# A helical minibinder against UPF0235 protein GYA65_16425

The binder covered a surface of the Actinomycetota UPF0235 protein GYA65_16425 where arginine-rich strands meet loops bearing proline, glycine, serine and further arginine. All structures and binding effects described here were computed rather than measured.

Target sequence: MVRPHPNGAILAVRAVPGASAAKVVGLHGDELRIRVCSPPVDGRANEEIVKVLAAALGLRNRDVQLGSGHASRSKLLVVALPPAELLSRLQPWIGPERAPDR

Starting sequence of the 91-residue minibinder: MIEEVVRYVRERGLSEEEAARYVLELAGERYRRLAAEGGPRARRAEDELVEEFFRTVRRLVREGLMSERVMRATEREFADRQVEAEDEAAQ

Structure prediction before any mutation:
Amino acid sequence: MVRPHPNGAILAVRAVPGASAAKVVGLHGDELRIRVCSPPVDGRANEEIVKVLAAALGLRNRDVQLGSGHASRSKLLVVALPPAELLSRLQPWIGPERAPDR
Amino acid sequence: MIEEVVRYVRERGLSEEEAARYVLELAGERYRRLAAEGGPRARRAEDELVEEFFRTVRRLVREGLMSERVMRATEREFADRQVEAEDEAAQ
Repeated sequence: MVRPHPNGAILAVRAVPGASAAKVVGLHGDELRIRVCSPPVDGRANEEIVKVLAAALGLRNRDVQLGSGHASRSKLLVVALPPAELLSRLQPWIGPERAPDR
Repeated sequence: MIEEVVRYVRERGLSEEEAARYVLELAGERYRRLAAEGGPRARRAEDELVEEFFRTVRRLVREGLMSERVMRATEREFADRQVEAEDEAAQ
């Protein structure tokens, strides 16, 4: 889910398009599940993911960049935090083994 | 599935609620099977199915066969079915 990167860390996410509100849901397998409002064929879904994740991590949007998976629901993001700090900030969504409520 | 769904809805004169139910059953059932199968090929097929679903409901709206309100509700229901299918496969 989280790997080192020269500019910080890589975070694996899974987008679920068509939601009424964008939010970080929780860990599913090795990916952080994120619900987004925009359809998958709209570049705005990627922007929503960046915005939602940056807000959840207490970062600026520029601190979260899409690294790969522009056309896939499974995406890799480059986050401007060391891996250990990223994991620490993600604890509200990944701490317990079970996913948080929908 | 786009052409088949649009043709079926038009030929049968389905209401927008009936059209939504039809496309949800088709896409939801296929998604559930792919999620249960797993693996990189199935995951790519899931992505393609999701994209095709969104194009289908937008096509139905463009053709006057579904309102935008019903389209949005249908999209939300499919999102829930995706999560349910993925959660079921993980158990």

Binder helices 3 and 4 supplied most of the interface, joined by Tyr31 from helix 2. Each design was made from, and compared with, the best one so far, called the template.

## Helices 3 and 4 across the strands and loops

The first design, Ala79→Tyr + Val83→Asp, altered helix 4, where Ala79 had grazed target Val16, Pro17 and Arg35, and Val83 had rested against target Val16, Arg33 and Arg102. It ranked far worse than the start, and no reliable binding pose emerged. Crowding by tyrosine or partial burial of a carboxylate could have been responsible.

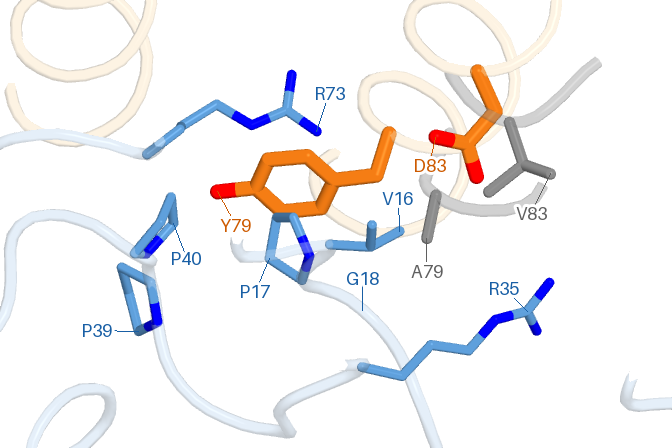
Ala79→Tyr + Val83→Asp near target Val16, Pro17 and Arg35, with old side chains in gray, new ones in orange and target residues in blue. In every panel, a dashed line is a polar contact in that particular model; the text goes by what most predictions agree on, which may be fewer bonds.

In Arg58→Ala + Thr74→Ala + Glu86→Asp, helix 3 lost an arginine that had leaned on target Pro39. On helix 4, Thr74 had lacked a steady partner, while Glu86 had formed salt bridges with target Arg14, Arg33 and Arg73. The design ranked better and became the template. Neither alanine engaged the target consistently, and Asp86 kept only the Arg14 bridge. The contacts did not explain the gain, although alanine's preference for helices may have contributed.

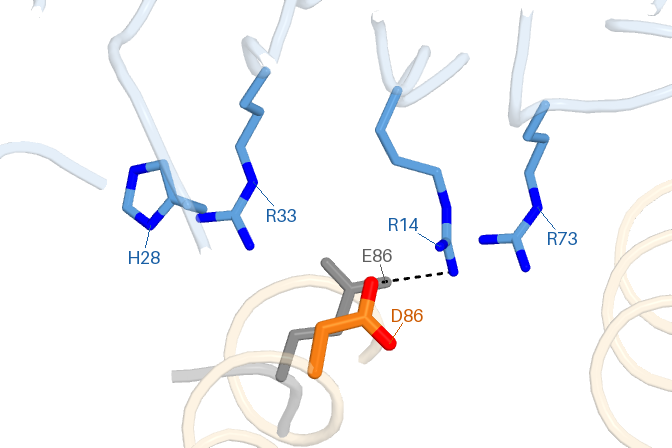
Glu86→Asp with target Arg14, Arg33 and Arg73.

Asp47→His + Phe54→Thr + Asp80→Arg spanned both helices. Binder Asp47 had bonded to target Ser72 and Arg73, Phe54 had covered target Pro17, Gly18, Pro39 and Pro40, and Asp80 had paired with target Arg35. The combination was predicted to destabilize the complex severely. The binder could not be placed with confidence, plausibly because it had lost a packing ring and presented positive charge to a basic surface.

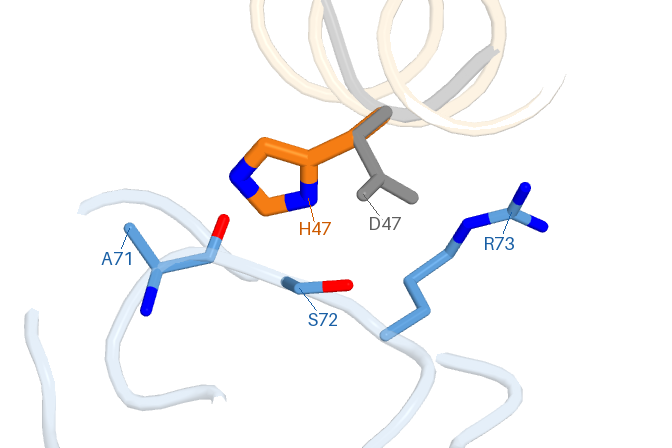
Asp47→His, laid onto the template's pose, beside target Ser72 and Arg73.

Phe54→Trp + Arg76→Lys enlarged the ring lying on those prolines and replaced a helix 4 arginine that had touched target Ser20. Although chemically conservative, the pair ranked far worse, leaving the binding mode uncertain. The indole may have been too large for the space between the loops.

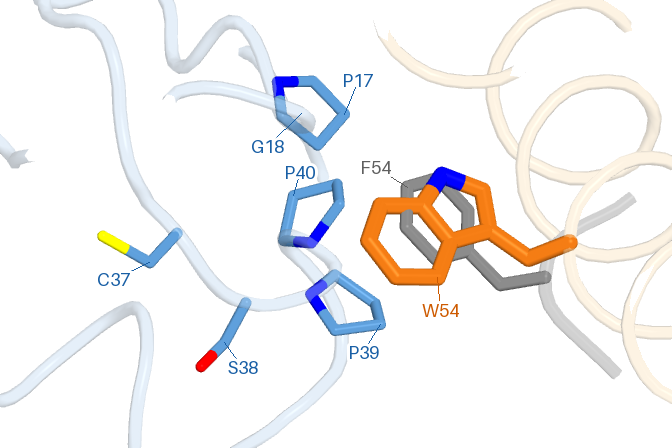
Phe54→Trp among target Pro17, Gly18, Pro39 and Pro40.

Glu51→Gln + Glu75→Gln neutralized a helix 3 glutamate that had packed against target Val41 and a helix 4 glutamate that had brushed target Gly18. These mutations were expected to help and were carried forward. Gln51 lay against both Pro40 and Val41 of the target, while Gln75 skimmed Pro17 and Gly18. Neither acid had formed a salt bridge with the target, so amides were probably easier to accommodate beside these uncharged residues.

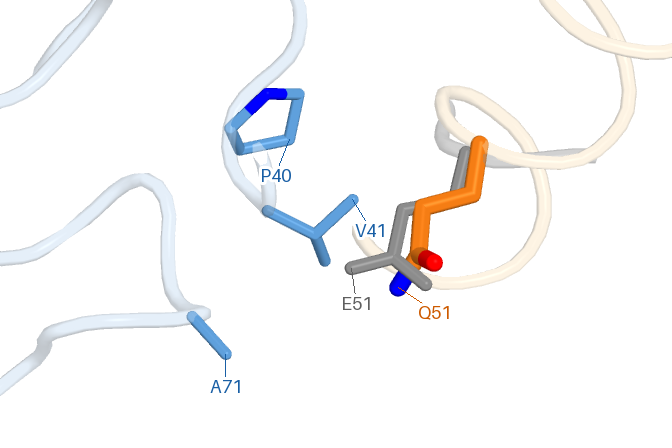
Glu51→Gln beside target Pro40, Val41 and Ala71.

Gln51→Arg + Gln82→Glu replaced the new glutamine on target Pro40 and Val41, along with a helix 4 glutamine hydrogen-bonded to target Arg73. The design ranked worse. Arg51 retained Pro40 and reached the backbone of target Ala71, and Glu82 formed a salt bridge with Arg73. These favorable-looking contacts did not account for the decline; the cost of stripping water from the new charges perhaps outweighed them.

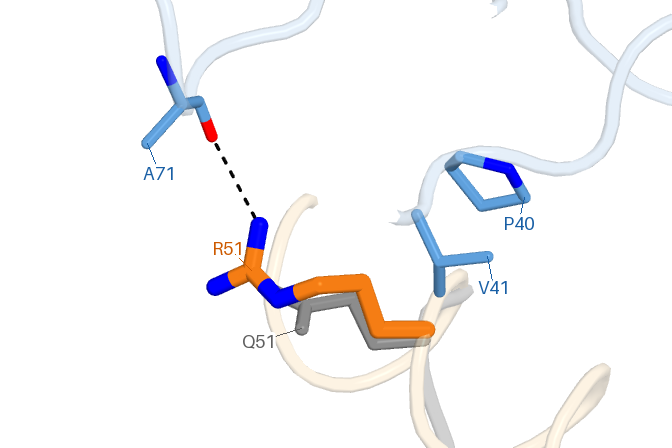
Gln51→Arg beside target Pro40, Val41 and Ala71.

## Packing around target Val16 and Arg73

Val50→Glu + Val83→Ile changed a helix 3 valine that had lain against target Arg73 and the helix 4 valine nestled among target Val16, Arg33 and Arg102. A large destabilization was predicted, with no dependable pose. Glutamate might have seemed a match for arginine, but position 50 may have needed nonpolar packing, and isoleucine's extra carbon may have crowded its site.

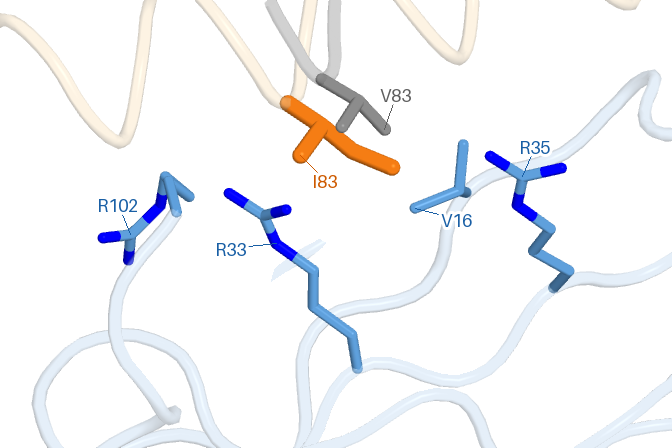
Val83→Ile with target Val16, Arg33 and Arg102.

Val83→Tyr + Glu84→Trp put aromatics in place of that same valine and its neighbor, which had paired with target Arg102. This design ranked far below the template and yielded no convincing complex. Bulky rings probably held helix 4 away from the strands, with the lost salt bridge a possible further cost.

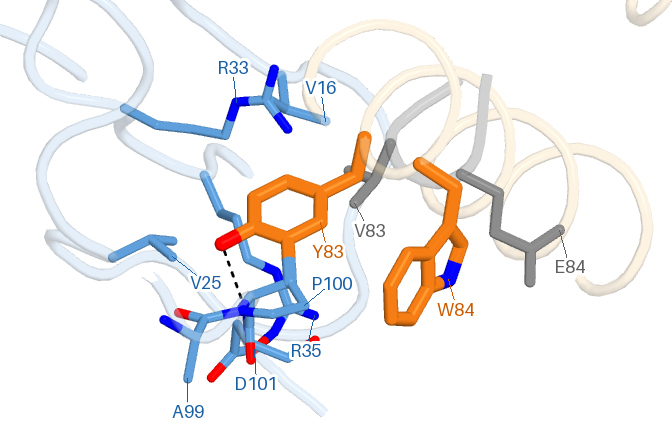
Val83→Tyr + Glu84→Trp near target Val16, Arg33 and Arg35.

On helix 3, Asp47→Glu + Gln51→Phe lengthened the acid bonded to target Ser72 and Arg73 and replaced the amide against target Pro40 and Val41. The pair was expected to hurt greatly, and the binder's placement became uncertain. Since charge was preserved, the acid's reach or the ring's bulk was the likelier cause.

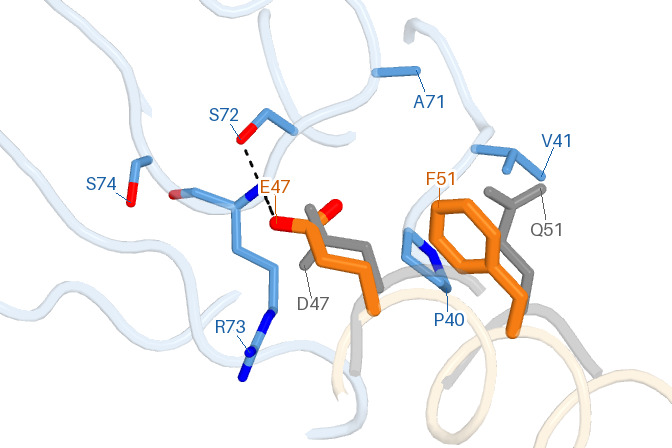
Asp47→Glu + Gln51→Phe with target Pro40, Val41, Ser72 and Arg73.

Arg76→Asn + Val83→Trp exchanged an arginine in light contact with target Gly18 and Ser20 and, again, the valine over target Val16. It ranked far worse, with no trustworthy pose. The result was consistent with limited room at binder position 83, although asparagine could also have weakened the helix.

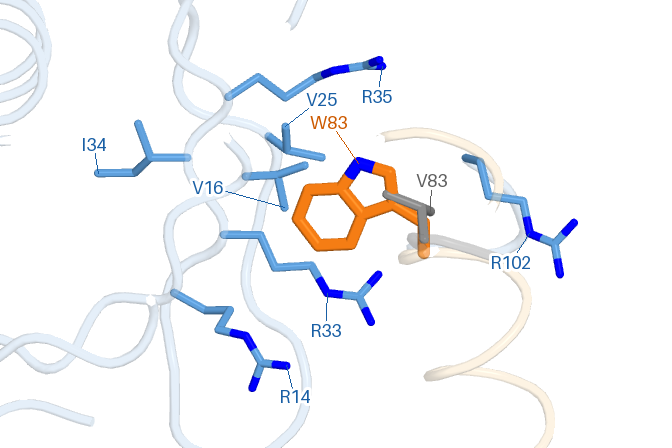
Val83→Trp among target Val16, Arg33, Arg35 and Arg102.

## The target's proline-bearing loops

Phe54→Asn + Arg76→Pro removed the ring then resting on target Pro17 and Pro39, and the arginine grazing target Gly18 and Ser20. The mutations were predicted to be strongly destabilizing, and no clear binding mode remained. Proline likely distorted helix 4, while asparagine offered little packing surface.

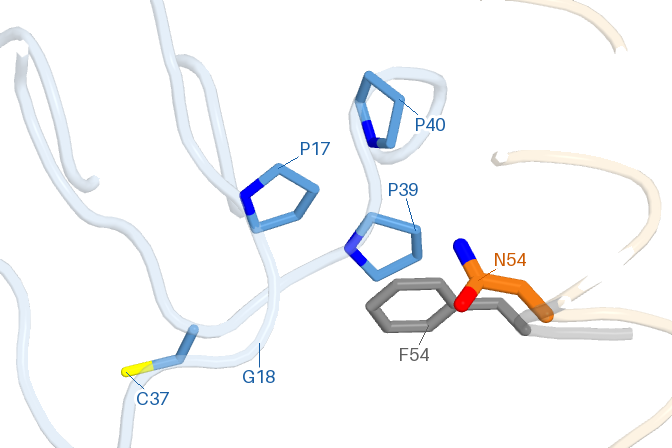
Phe54→Asn, laid onto the template's pose, near target Pro17, Pro39 and Pro40.

Phe54→His + Arg76→Val replaced the same residues, with the same loop contacts at stake. This design ranked better and became the template. His54 packed against target Pro39 and Pro40, and Val76 against target Ser20. Elsewhere, binder Arg72 gained hydrogen bonds to the backbone of target Gly18 and Ala19, and binder Ala79 settled on Ala19. A smaller flat ring and a compact valine may together have let helix 4 fit this loop more closely, but their contributions were not separated.

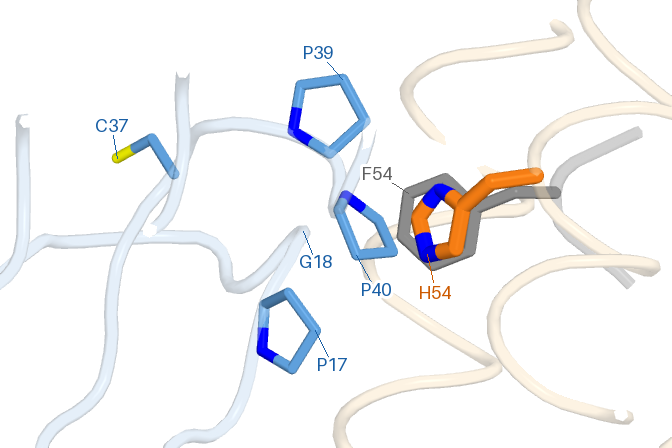
Phe54→His near target Pro17, Pro39 and Pro40.

## The target's arginine cluster and flanking loops

Glu84→Asn + Asp86→Asn neutralized a helix 4 acid that by then only brushed target Arg102 and another that bridged to target Arg14. The design was expected to hurt binding badly, and its pose was unresolved. Asparagine is close to aspartate in size, so lost charge pairing with Arg14 was a reasonable explanation.

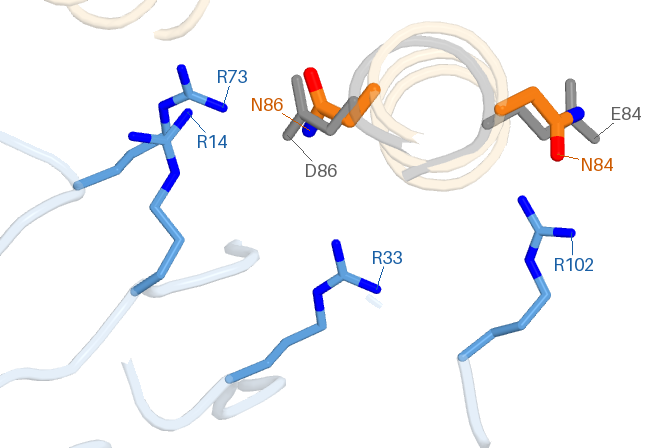
Glu84→Asn + Asp86→Asn, laid onto the template's pose, with target Arg14, Arg33 and Arg102.

Val50→Asp + Gln82→Trp altered residues that had met target Arg73 through packing and a hydrogen bond, respectively. It ranked far worse and could not be positioned reliably. A charge on one helix and a large ring on the other probably disrupted the space that held this arginine.

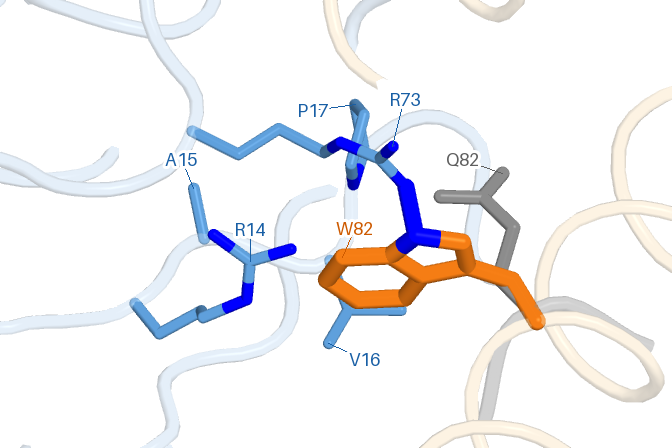
Gln82→Trp near target Arg14, Val16, Pro17 and Arg73.

Arg72→His + Glu84→Leu replaced the arginine bonded to the backbone of target Gly18 and Ala19, and the glutamate at the edge of target Arg102. The predicted destabilization was large. His72 made no lasting contact, whereas Leu84 still grazed Arg102. This pointed to the lost backbone bonds, which histidine was presumably too short to make.

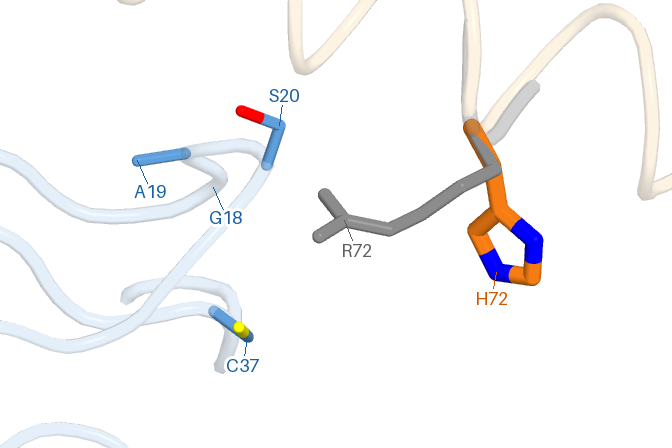
Arg72→His beside target Gly18, Ala19 and Ser20.

Arg43→His + Glu46→Gln lay on helix 3. Binder Arg43 had paired with target Glu31 and hydrogen-bonded to target Ser74, despite the nearby positive charge of target Arg14; Glu46 had bridged to target Arg14 and Arg73. The design ranked far worse. His43 merely skimmed Arg73, and Gln46 rested against it without a charge pair. Losing the polar network apparently outweighed any relief from repulsion.

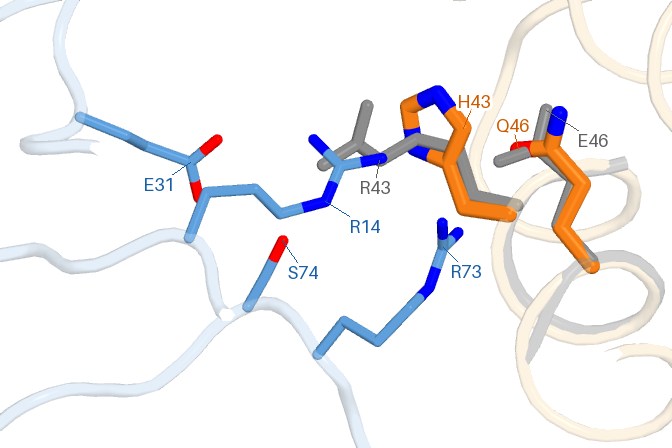
Arg43→His + Glu46→Gln with target Arg14, Glu31, Arg73 and Ser74.

Arg43→Trp + Gln82→Trp substituted indoles for the binder's links to target Glu31 and Ser74 and to target Arg73. Together they were expected to hurt severely, and no credible pose was found. Tryptophan could not replace the salt bridge and may have been too bulky at either site.

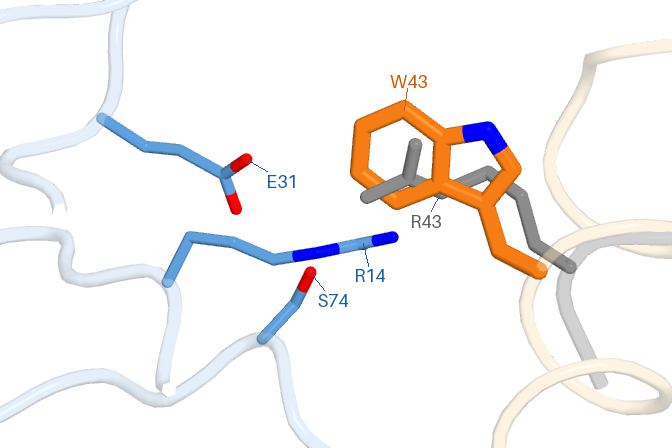
Arg43→Trp, laid onto the template's pose, near target Arg14, Glu31 and Ser74.

Val50→Glu + Gln51→Arg + Asp86→Glu changed the valine on target Arg73, the glutamine by then bonded to the backbone of target Ala71, and the aspartate paired with target Arg14. It ranked far worse, without a well-defined pose. Arg51 and Glu86 had each been compatible with a modelled complex earlier, making the acid at position 50 the leading suspect.

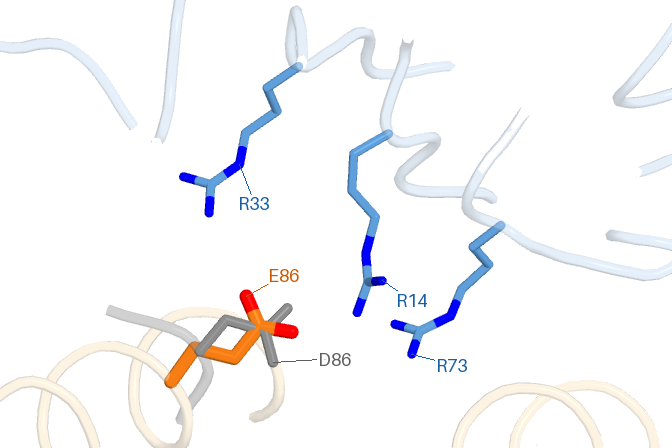
Asp86→Glu, laid onto the template's pose, with target Arg14, Arg33 and Arg73.

## The interface as a whole

The best design carried Glu51→Gln + Phe54→His + Arg58→Ala + Thr74→Ala + Glu75→Gln + Arg76→Val + Glu86→Asp. It ranked far better than the start, and its interface was predicted with confidence.

Its sequence: MIEEVVRYVRERGLSEEEAARYVLELAGERYRRLAAEGGPRARRAEDELVQEFHRTVARLVREGLMSERVMRAAQVEFADRQVEADDEAAQ

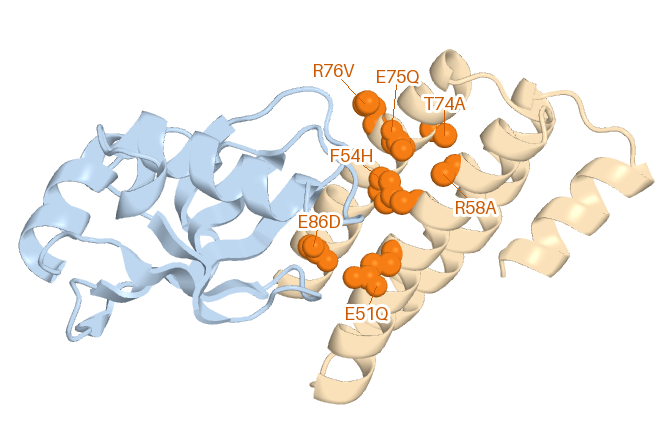
The final complex, with the target in pale blue, the binder in pale orange and side chains differing from the start as orange spheres.

The predictions favored a binder that met the target's arginines with well-placed acids: Glu46 for target Arg14 and Arg73, Asp47 for Arg73, Asp80 for Arg35, Asp86 for Arg14, and Asp87 for Arg33. Binder Tyr31 and Gln82 added hydrogen bonds to target Arg73. Long basic side chains suited binder position 43, facing target Glu31, and position 72, reaching the loop backbone.

For packing, they favored small nonpolar residues at binder positions 50, 76, 79 and 83, a modest ring at 54 against the prolines, and neutral amides at 51 and 75. They disfavored designs with acids at 50, any tested replacement of Val83, tryptophan within the interface, proline in helix 4, or loss of the charges at 43, 46, 47, 72, 80 and 86. Because mutations always came in groups, each single-position preference remained an inference.